# Side-chain preferences at an antibody interface with a DUF2200 protein

The target is a DUF2200 domain-containing protein from Agarivorans: MKSTQEQDDQIANMVFSKIYPLYLTKVEKKARTSNELNQVISWLTGYSEAVLQKHINGSATFEAFFADATINPNAKLITGKICGYKVEEIDNPITQQVRYLDKLVDELAKGHELKKILRSA

The starting binder is an antibody Fv: VH: EVKLVESGGGLVQPGGSRKLSCAASGFTMNFLLIAWVRQAPGKGPEWVAFIIIFFDLDYYADTVTGRFTISRENAKNTLYLEMSSLRSEDTAMYYCAREKFTATKGTNMDYWGQGTSVTVSS VL: DVVMTQTPLSLPVSLGDQASISCRSSQSLKKKGSKNYLHWYLQKPGQSPKLLIYKAPGRRSGVPDRFSGSGSGTDFTLKISRVEAEDLGVYFCSQDRLLPTTFGGGTKLEIK

Co-folded model of the target and the binder:
Amino acid sequence: MKSTQEQDDQIANMVFSKIYPLYLTKVEKKARTSNELNQVISWLTGYSEAVLQKHINGSATFEAFFADATINPNAKLITGKICGYKVEEIDNPITQQVRYLDKLVDELAKGHELKKILRSA
Amino acid sequence: EVKLVESGGGLVQPGGSRKLSCAASGFTMNFLLIAWVRQAPGKGPEWVAFIIIFFDLDYYADTVTGRFTISRENAKNTLYLEMSSLRSEDTAMYYCAREKFTATKGTNMDYWGQGTSVTVSS
Amino acid sequence: DVVMTQTPLSLPVSLGDQASISCRSSQSLKKKGSKNYLHWYLQKPGQSPKLLIYKAPGRRSGVPDRFSGSGSGTDFTLKISRVEAEDLGVYFCSQDRLLPTTFGGGTKLEIK
């Protein structure tokens, strides 16, 4: 990803709870459910449903949101392009984690099976 | 210097089409939310549509869904609002505005363009 | 959508008067951590709206201290302690706690 320090700082400082409804709308337009979206987020972050709901209703930035997460060790299997950039080649850790989520949401919206979206070794 | 410049408005008949432009300078649209906001005479602003380019997420108000489409030309740092099946209630000044989705100081829609007027009249 | 209701719709004043504008939201604009996602804009004739007050009491850099915002939850107030000619125009409140961002209908501050 060809981003500057300032751009990475802007992404890190975005508020998760403001982006979540946009992701929800994107997947619901493709006949996916909030339950499936939440499963994807929980798989990536290790969050229980209760902790995820706290963040959905809270004010955490992506930096804080991912700092408290236990990133799934299979997140490294998330590869390929999103918005023209290969996820596996992103240097900034927070930007990469946001793009992991973005890629998984895109796969939901494209009709991929949840079993395949949730990477396994 | 941050600037947003709208263009492409004018008079159009009901059922007609219009393509509005929002040209940005002083910042790159790729990492921010850009909104189209309209304001009918004597009324408050109403968001119409927006895009968060980083996430490739676009969303439309119910009043325009199926009729309006955002497109973009990244090489020109320009966003478009393609409007079809226009109705008299679409008559308004159309602004584009930059919005921050951050926790820092500041607010939503910290920079607005000057607007471009669309009048839908028979 | 969160409905924003402003009162009054028109507020005639003499220069030097105090002015008070009310904004009520249909849902609480307060998140955990006590921040209220309510903002105030001024739109002068022929111009786009410009931000004055953010997150209820925060004043944008360069905004005179005669402008003050207050309130919490669903009820918010913008006060101008001494109205000047450059303060005339239409004031809008807005919220960005919940998408989409929504605005009040406006309060016209005018001389009378």

The site is largely helical, with a nonpolar patch (I11, M14, I19, L22, Y23) accompanied by K18, K26, K29 and R99. CDR-H2 covers much of the patch, while CDR-H3 pairs its backbone with N13 and V15. The prefixes H: and L: mark the binder's heavy and light chains, each numbered sequentially, and unprefixed residues belong to the target. Every structure and binding outcome here comes from computation rather than experiment. Each mutant is built on, and compared with, the best design so far, called the working design.

## 1. H:F55->I + L:K31->L

H:F55 lies against M14, I19, Y23, F62, V98 and D102, and L:K31 hydrogen-bonds to S17. Together, the edits greatly loosen predicted binding. The pose shifts: H:I55 meets L22 and Y23 and bonds through its backbone to K26, while L:L31 only grazes I56 and N57. Either the smaller hydrophobe or the lost polar contact could be responsible.

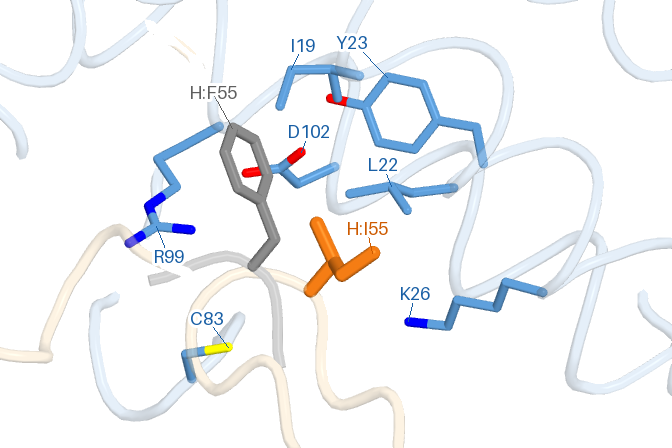
H:F55->I near I19, L22, Y23 and K26, with the old side chain gray, the new one orange and target residues blue. Dashes in these pictures mark polar contacts in a single prediction; some don't hold up in repeat predictions, and the text doesn't count them.

## 2. H:F50->P

H:F50, in CDR-H2, rests on L22. The verdict on proline is likely worse binding. It makes no lasting target contact, and the L:K31 bond to S17 also disappears. Proline probably uncovers part of L22 and may distort the local backbone.

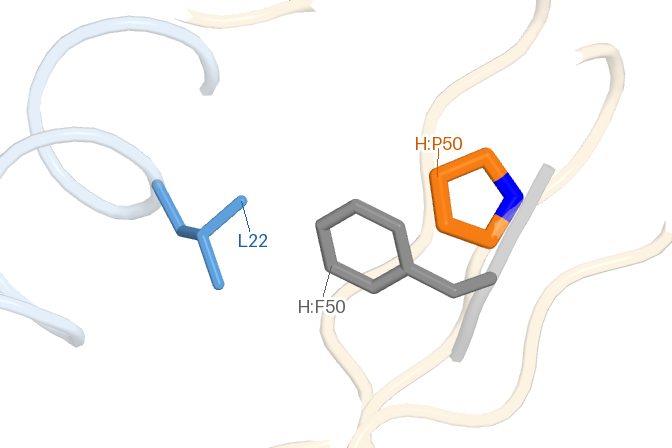
H:F50->P beside L22.

## 3. H:I52->F

H:I52, also in CDR-H2, touches only L22. With phenylalanine, predicted affinity increases, and this mutant becomes the working design. The ring spans M14, I19 and L22, plausibly filling nonpolar space that isoleucine cannot reach. H:T102 and H:N108 gain hydrogen bonds to K18, although H:F55 leaves F62 and V98.

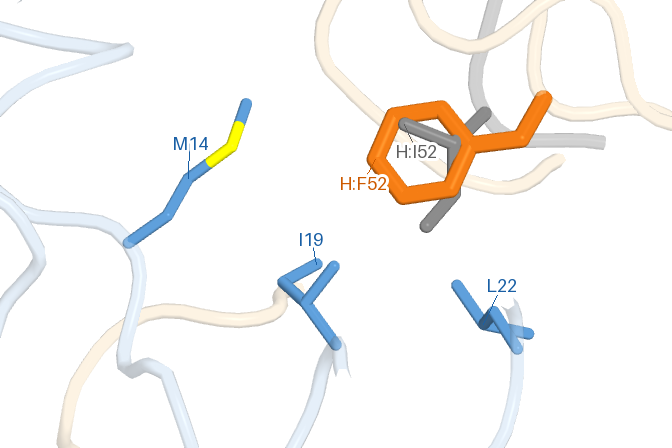
H:I52->F with M14, I19 and L22.

## 4. H:T102->F

In CDR-H3, H:T102 contacts N13 and bonds through its backbone to K18. After the edit, the modelled binder holds the target far more loosely. Phenylalanine keeps N13 but loses the K18 bond, and H:F52 comes away from L22. A bulky ring at this polar edge seems to unsettle the surrounding fit.

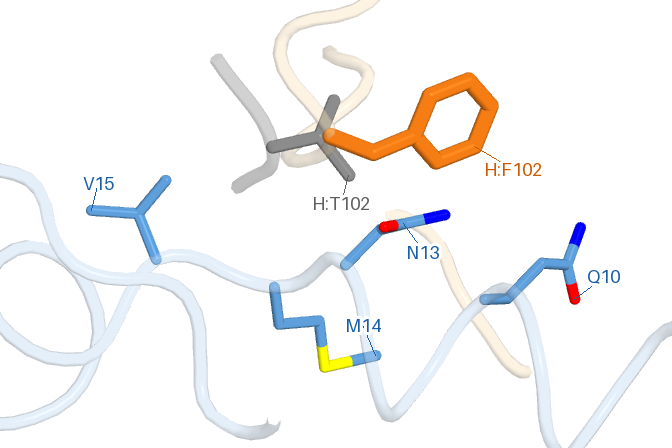
H:T102->F near Q10, N13, M14 and V15.

## 5. H:L57->Y

H:L57, in CDR-H2, sits against L22 and K26. Versus the working design, the tyrosine mutant is predicted to bind worse. It exchanges K26 for T25, and nearby H:Y59 loses its hydrogen bonds to the target backbone, suggesting that the larger ring crowds its neighbor.

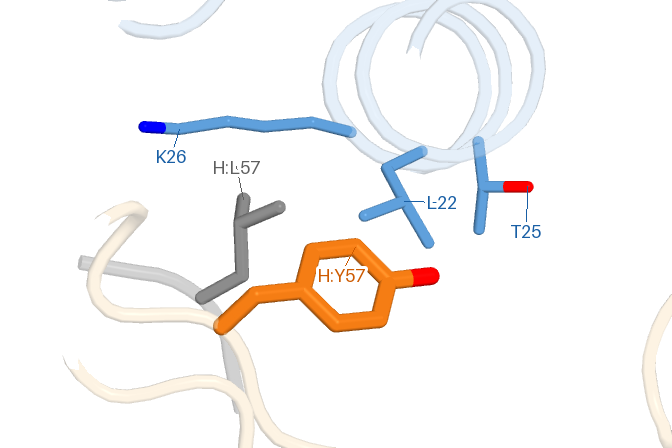
H:L57->Y with L22, T25 and K26.

## 6. H:Y59->I

H:Y59 hydrogen-bonds to the backbone of L22 and K26 and lies along T25, K26 and K29. Introducing isoleucine sharply weakens computed binding. Only the T25 contact survives, probably because the shorter side chain has neither the ring's reach nor its hydroxyl.

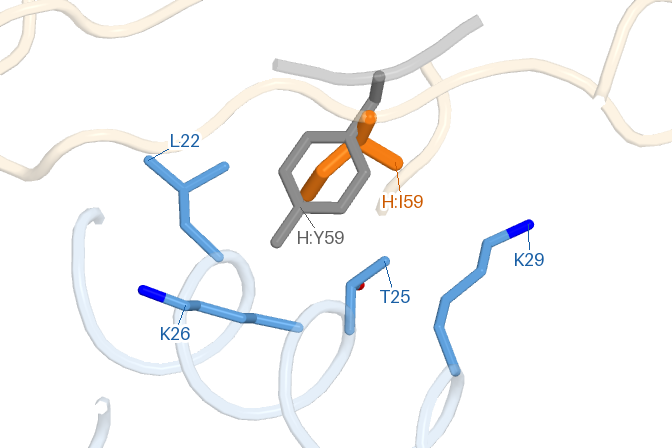
H:Y59->I with L22, T25, K26 and K29.

## 7. L:K31->F

In the working design, L:K31 of CDR-L1 only brushes S17. The expected result of phenylalanine is much worse binding. The ring makes marginal contact with I56 and N57, and H:T102 loses its bond to K18. This polar rim may offer a hydrophobe little to bury against, though such sparse contacts hardly explain the size of the loss.

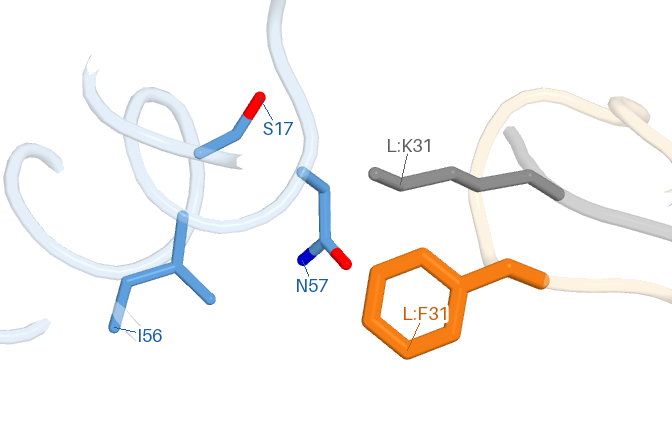
L:K31->F near S17, I56 and N57.

## 8. H:T104->E + L:K31->Y

H:T104 and L:K31 lightly touch K18 and S17, respectively. The double mutant's predicted affinity decreases. H:E104 finds no stable partner, while L:Y31 hydrogen-bonds to S17 and meets N57, which L:K32 gives up. New contacts thus need not improve a design, although the two edits cannot be judged separately.

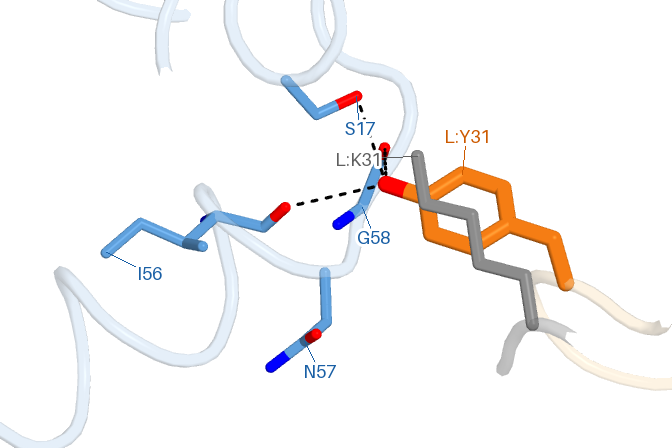
L:K31->Y with S17, I56, N57 and G58.

## 9. H:A103->D

H:A103, in CDR-H3, skims N13, V15 and K18. With aspartate here, the binder is expected to hold on more loosely. It still skims N13 and V15 but forms no salt bridge with K18, and H:Y59 loses its bonds to the target backbone. The carboxylate may shed water without gaining a partner.

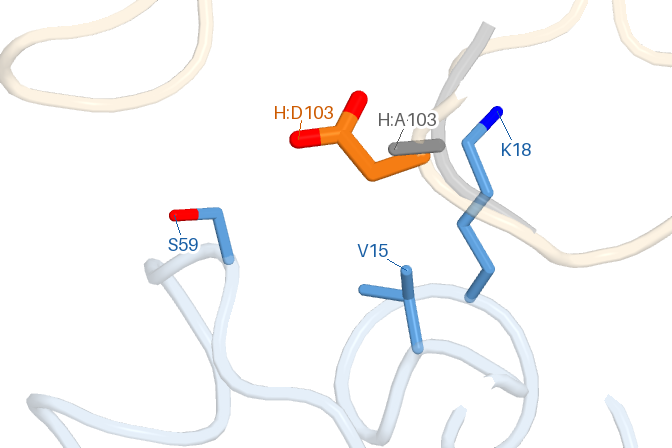
H:A103->D near V15, K18 and S59.

## 10. H:L57->E

This edit places an acid where H:L57 contacts L22 and K26. Compared with the working design, the mutant binds far worse in the model. Glutamate forms a salt bridge with K26 but abandons L22, and H:Y59 loses its bond to K26. An exposed ion pair apparently cannot repay the lost nonpolar packing.

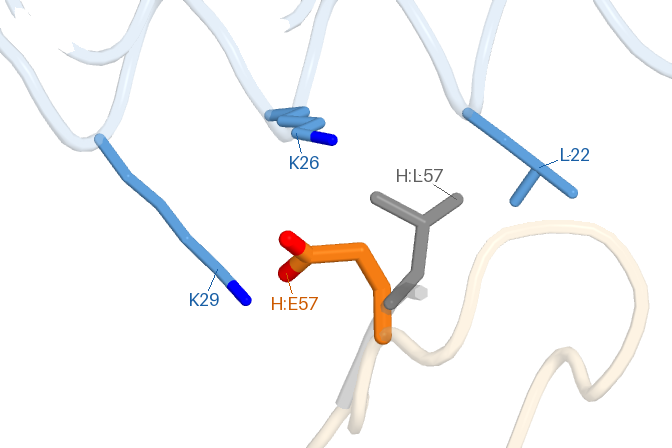
H:L57->E with L22, K26 and K29.

## 11. H:F31->Y + H:F55->I

H:F31, in CDR-H1, covers Q7, Q10, I11 and M14, while H:F55 contacts M14, I19, Y23 and D102. The pair tightens predicted binding and is carried into the working design. H:Y31 keeps the ring's contacts and adds a hydrogen bond to Q7. H:I55 moves to L22 and Y23, with a backbone bond to K26. H:F54 gains M14 and H:L33 gains L22, while H:Y59 loses its backbone partners.

Neither edit can be credited alone. H:F55->I also appears in mutant 1, so its value may depend on the accompanying residues.

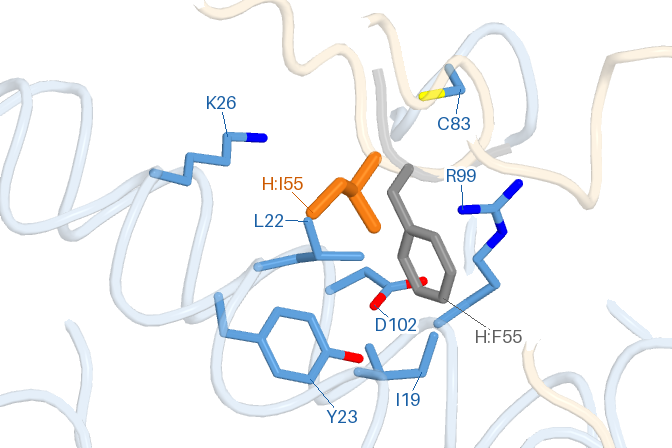
H:F55->I near I19, L22, Y23 and K26.

## 12. H:F52->N + H:L57->Y

H:F52 now contacts I19 and L22, and H:L57 contacts L22, T25 and K26. The outlook for this pair is much worse binding. The model cannot place the binder reliably, so no new contacts can be assigned. A polar amide on the nonpolar patch is a plausible cause, but H:L57->Y is already unfavorable alone in mutant 5.

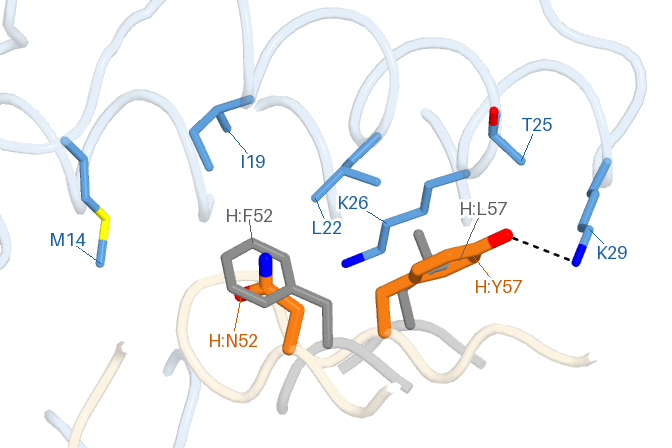
H:F52->N + H:L57->Y near M14, I19, L22, T25, K26 and K29.

## 13. H:L57->K

Lysine replaces the leucine lying on L22, T25 and K26. Computed affinity falls steeply, and again no dependable pose emerges. Repulsion from K26 and K29 may contribute, but since glutamate and tyrosine also fare poorly, the broader inference is that this position suits a compact hydrophobe.

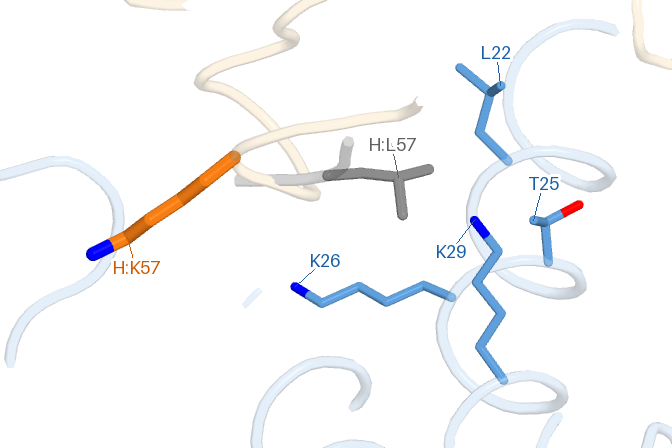
H:L57->K near L22, T25, K26 and K29.

## 14. H:F101->L

In CDR-H3, H:F101 contacts M14, K18, I19 and L22 and pairs its backbone with V15. After the edit, the binder is predicted to hold more tightly, and leucine joins the working design. It retains I19, L22 and the V15 bond, while H:F52 regains M14. The smaller side chain may leave that ring more room to settle.

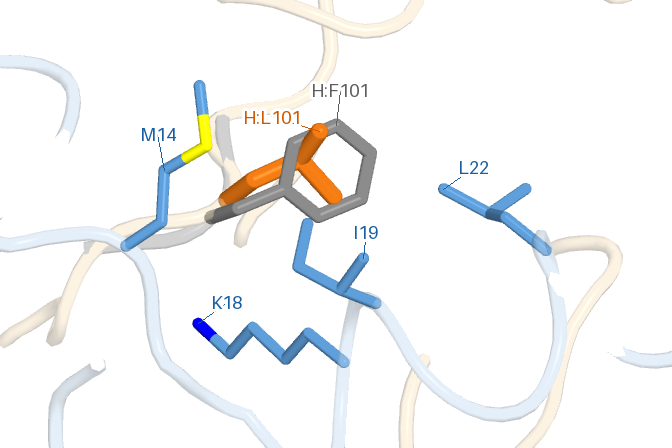
H:F101->L with M14, K18, I19 and L22.

## 15. H:F52->D

H:F52 once more spans M14, I19 and L22. Versus the working design, the aspartate mutant is expected to bind far worse. Only L22 remains in contact with it, although H:L101 and H:T102 pick up M14. Losing the ring and placing a charge against nonpolar residues are probably both costly.

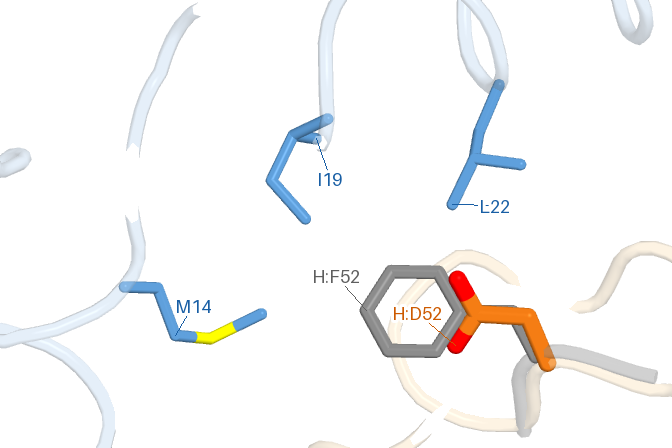
H:F52->D with M14, I19 and L22.

## 16. H:F54->Y

H:F54, in CDR-H2, lies on I11, M14, V98 and R99, with a backbone bond to R99. Tyrosine roughly preserves predicted binding, and the working design keeps phenylalanine. The mutant gains a hydrogen bond to D102 but loses V98, changes that may offset each other.

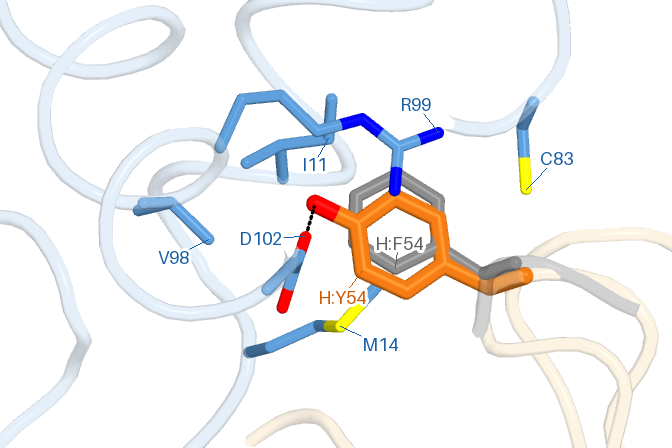
H:F54->Y with I11, M14, V98, R99 and D102.

## The final design and what the target favors

The best design overall is mutant 14, which combines H:F31->Y + H:I52->F + H:F55->I + H:F101->L: VH: EVKLVESGGGLVQPGGSRKLSCAASGFTMNYLLIAWVRQAPGKGPEWVAFIFIFIDLDYYADTVTGRFTISRENAKNTLYLEMSSLRSEDTAMYYCAREKLTATKGTNMDYWGQGTSVTVSS VL: DVVMTQTPLSLPVSLGDQASISCRSSQSLKKKGSKNYLHWYLQKPGQSPKLLIYKAPGRRSGVPDRFSGSGSGTDFTLKISRVEAEDLGVYFCSQDRLLPTTFGGGTKLEIK

Its interface is modelled with confidence, and it is predicted to bind far better than the starting Fv.

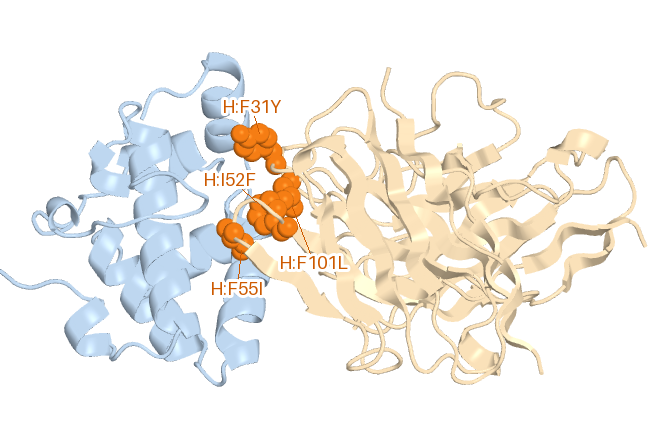
The final complex, with the target pale blue, the binder pale orange and side chains that differ from the start as orange spheres.

The predictions favor close nonpolar coverage of M14, I19 and L22, with phenylalanine at H:50 and H:52 and leucine at H:57 and H:101. Size matters by position: a ring improves on isoleucine at H:52, whereas leucine improves on a ring at H:101. Either phenylalanine or tyrosine suits H:54, beside I11 and R99. Tyrosine at H:31 and isoleucine at H:55 are supported only as a pair.

Around this core, the models favor tyrosine at H:59 along T25, small residues at H:102 and H:103, and lysine at L:31 near S17. The final interface also includes CDR-H3 hydrogen bonds to V15 and K18 and a salt bridge from H:D58 to K29. The predictions argue against charge at H:52, H:57 or H:103, proline at H:50, and added rings at H:57, H:102 or L:31. Even beside the target's lysines, a new salt bridge appears to be a poor exchange for packing on L22.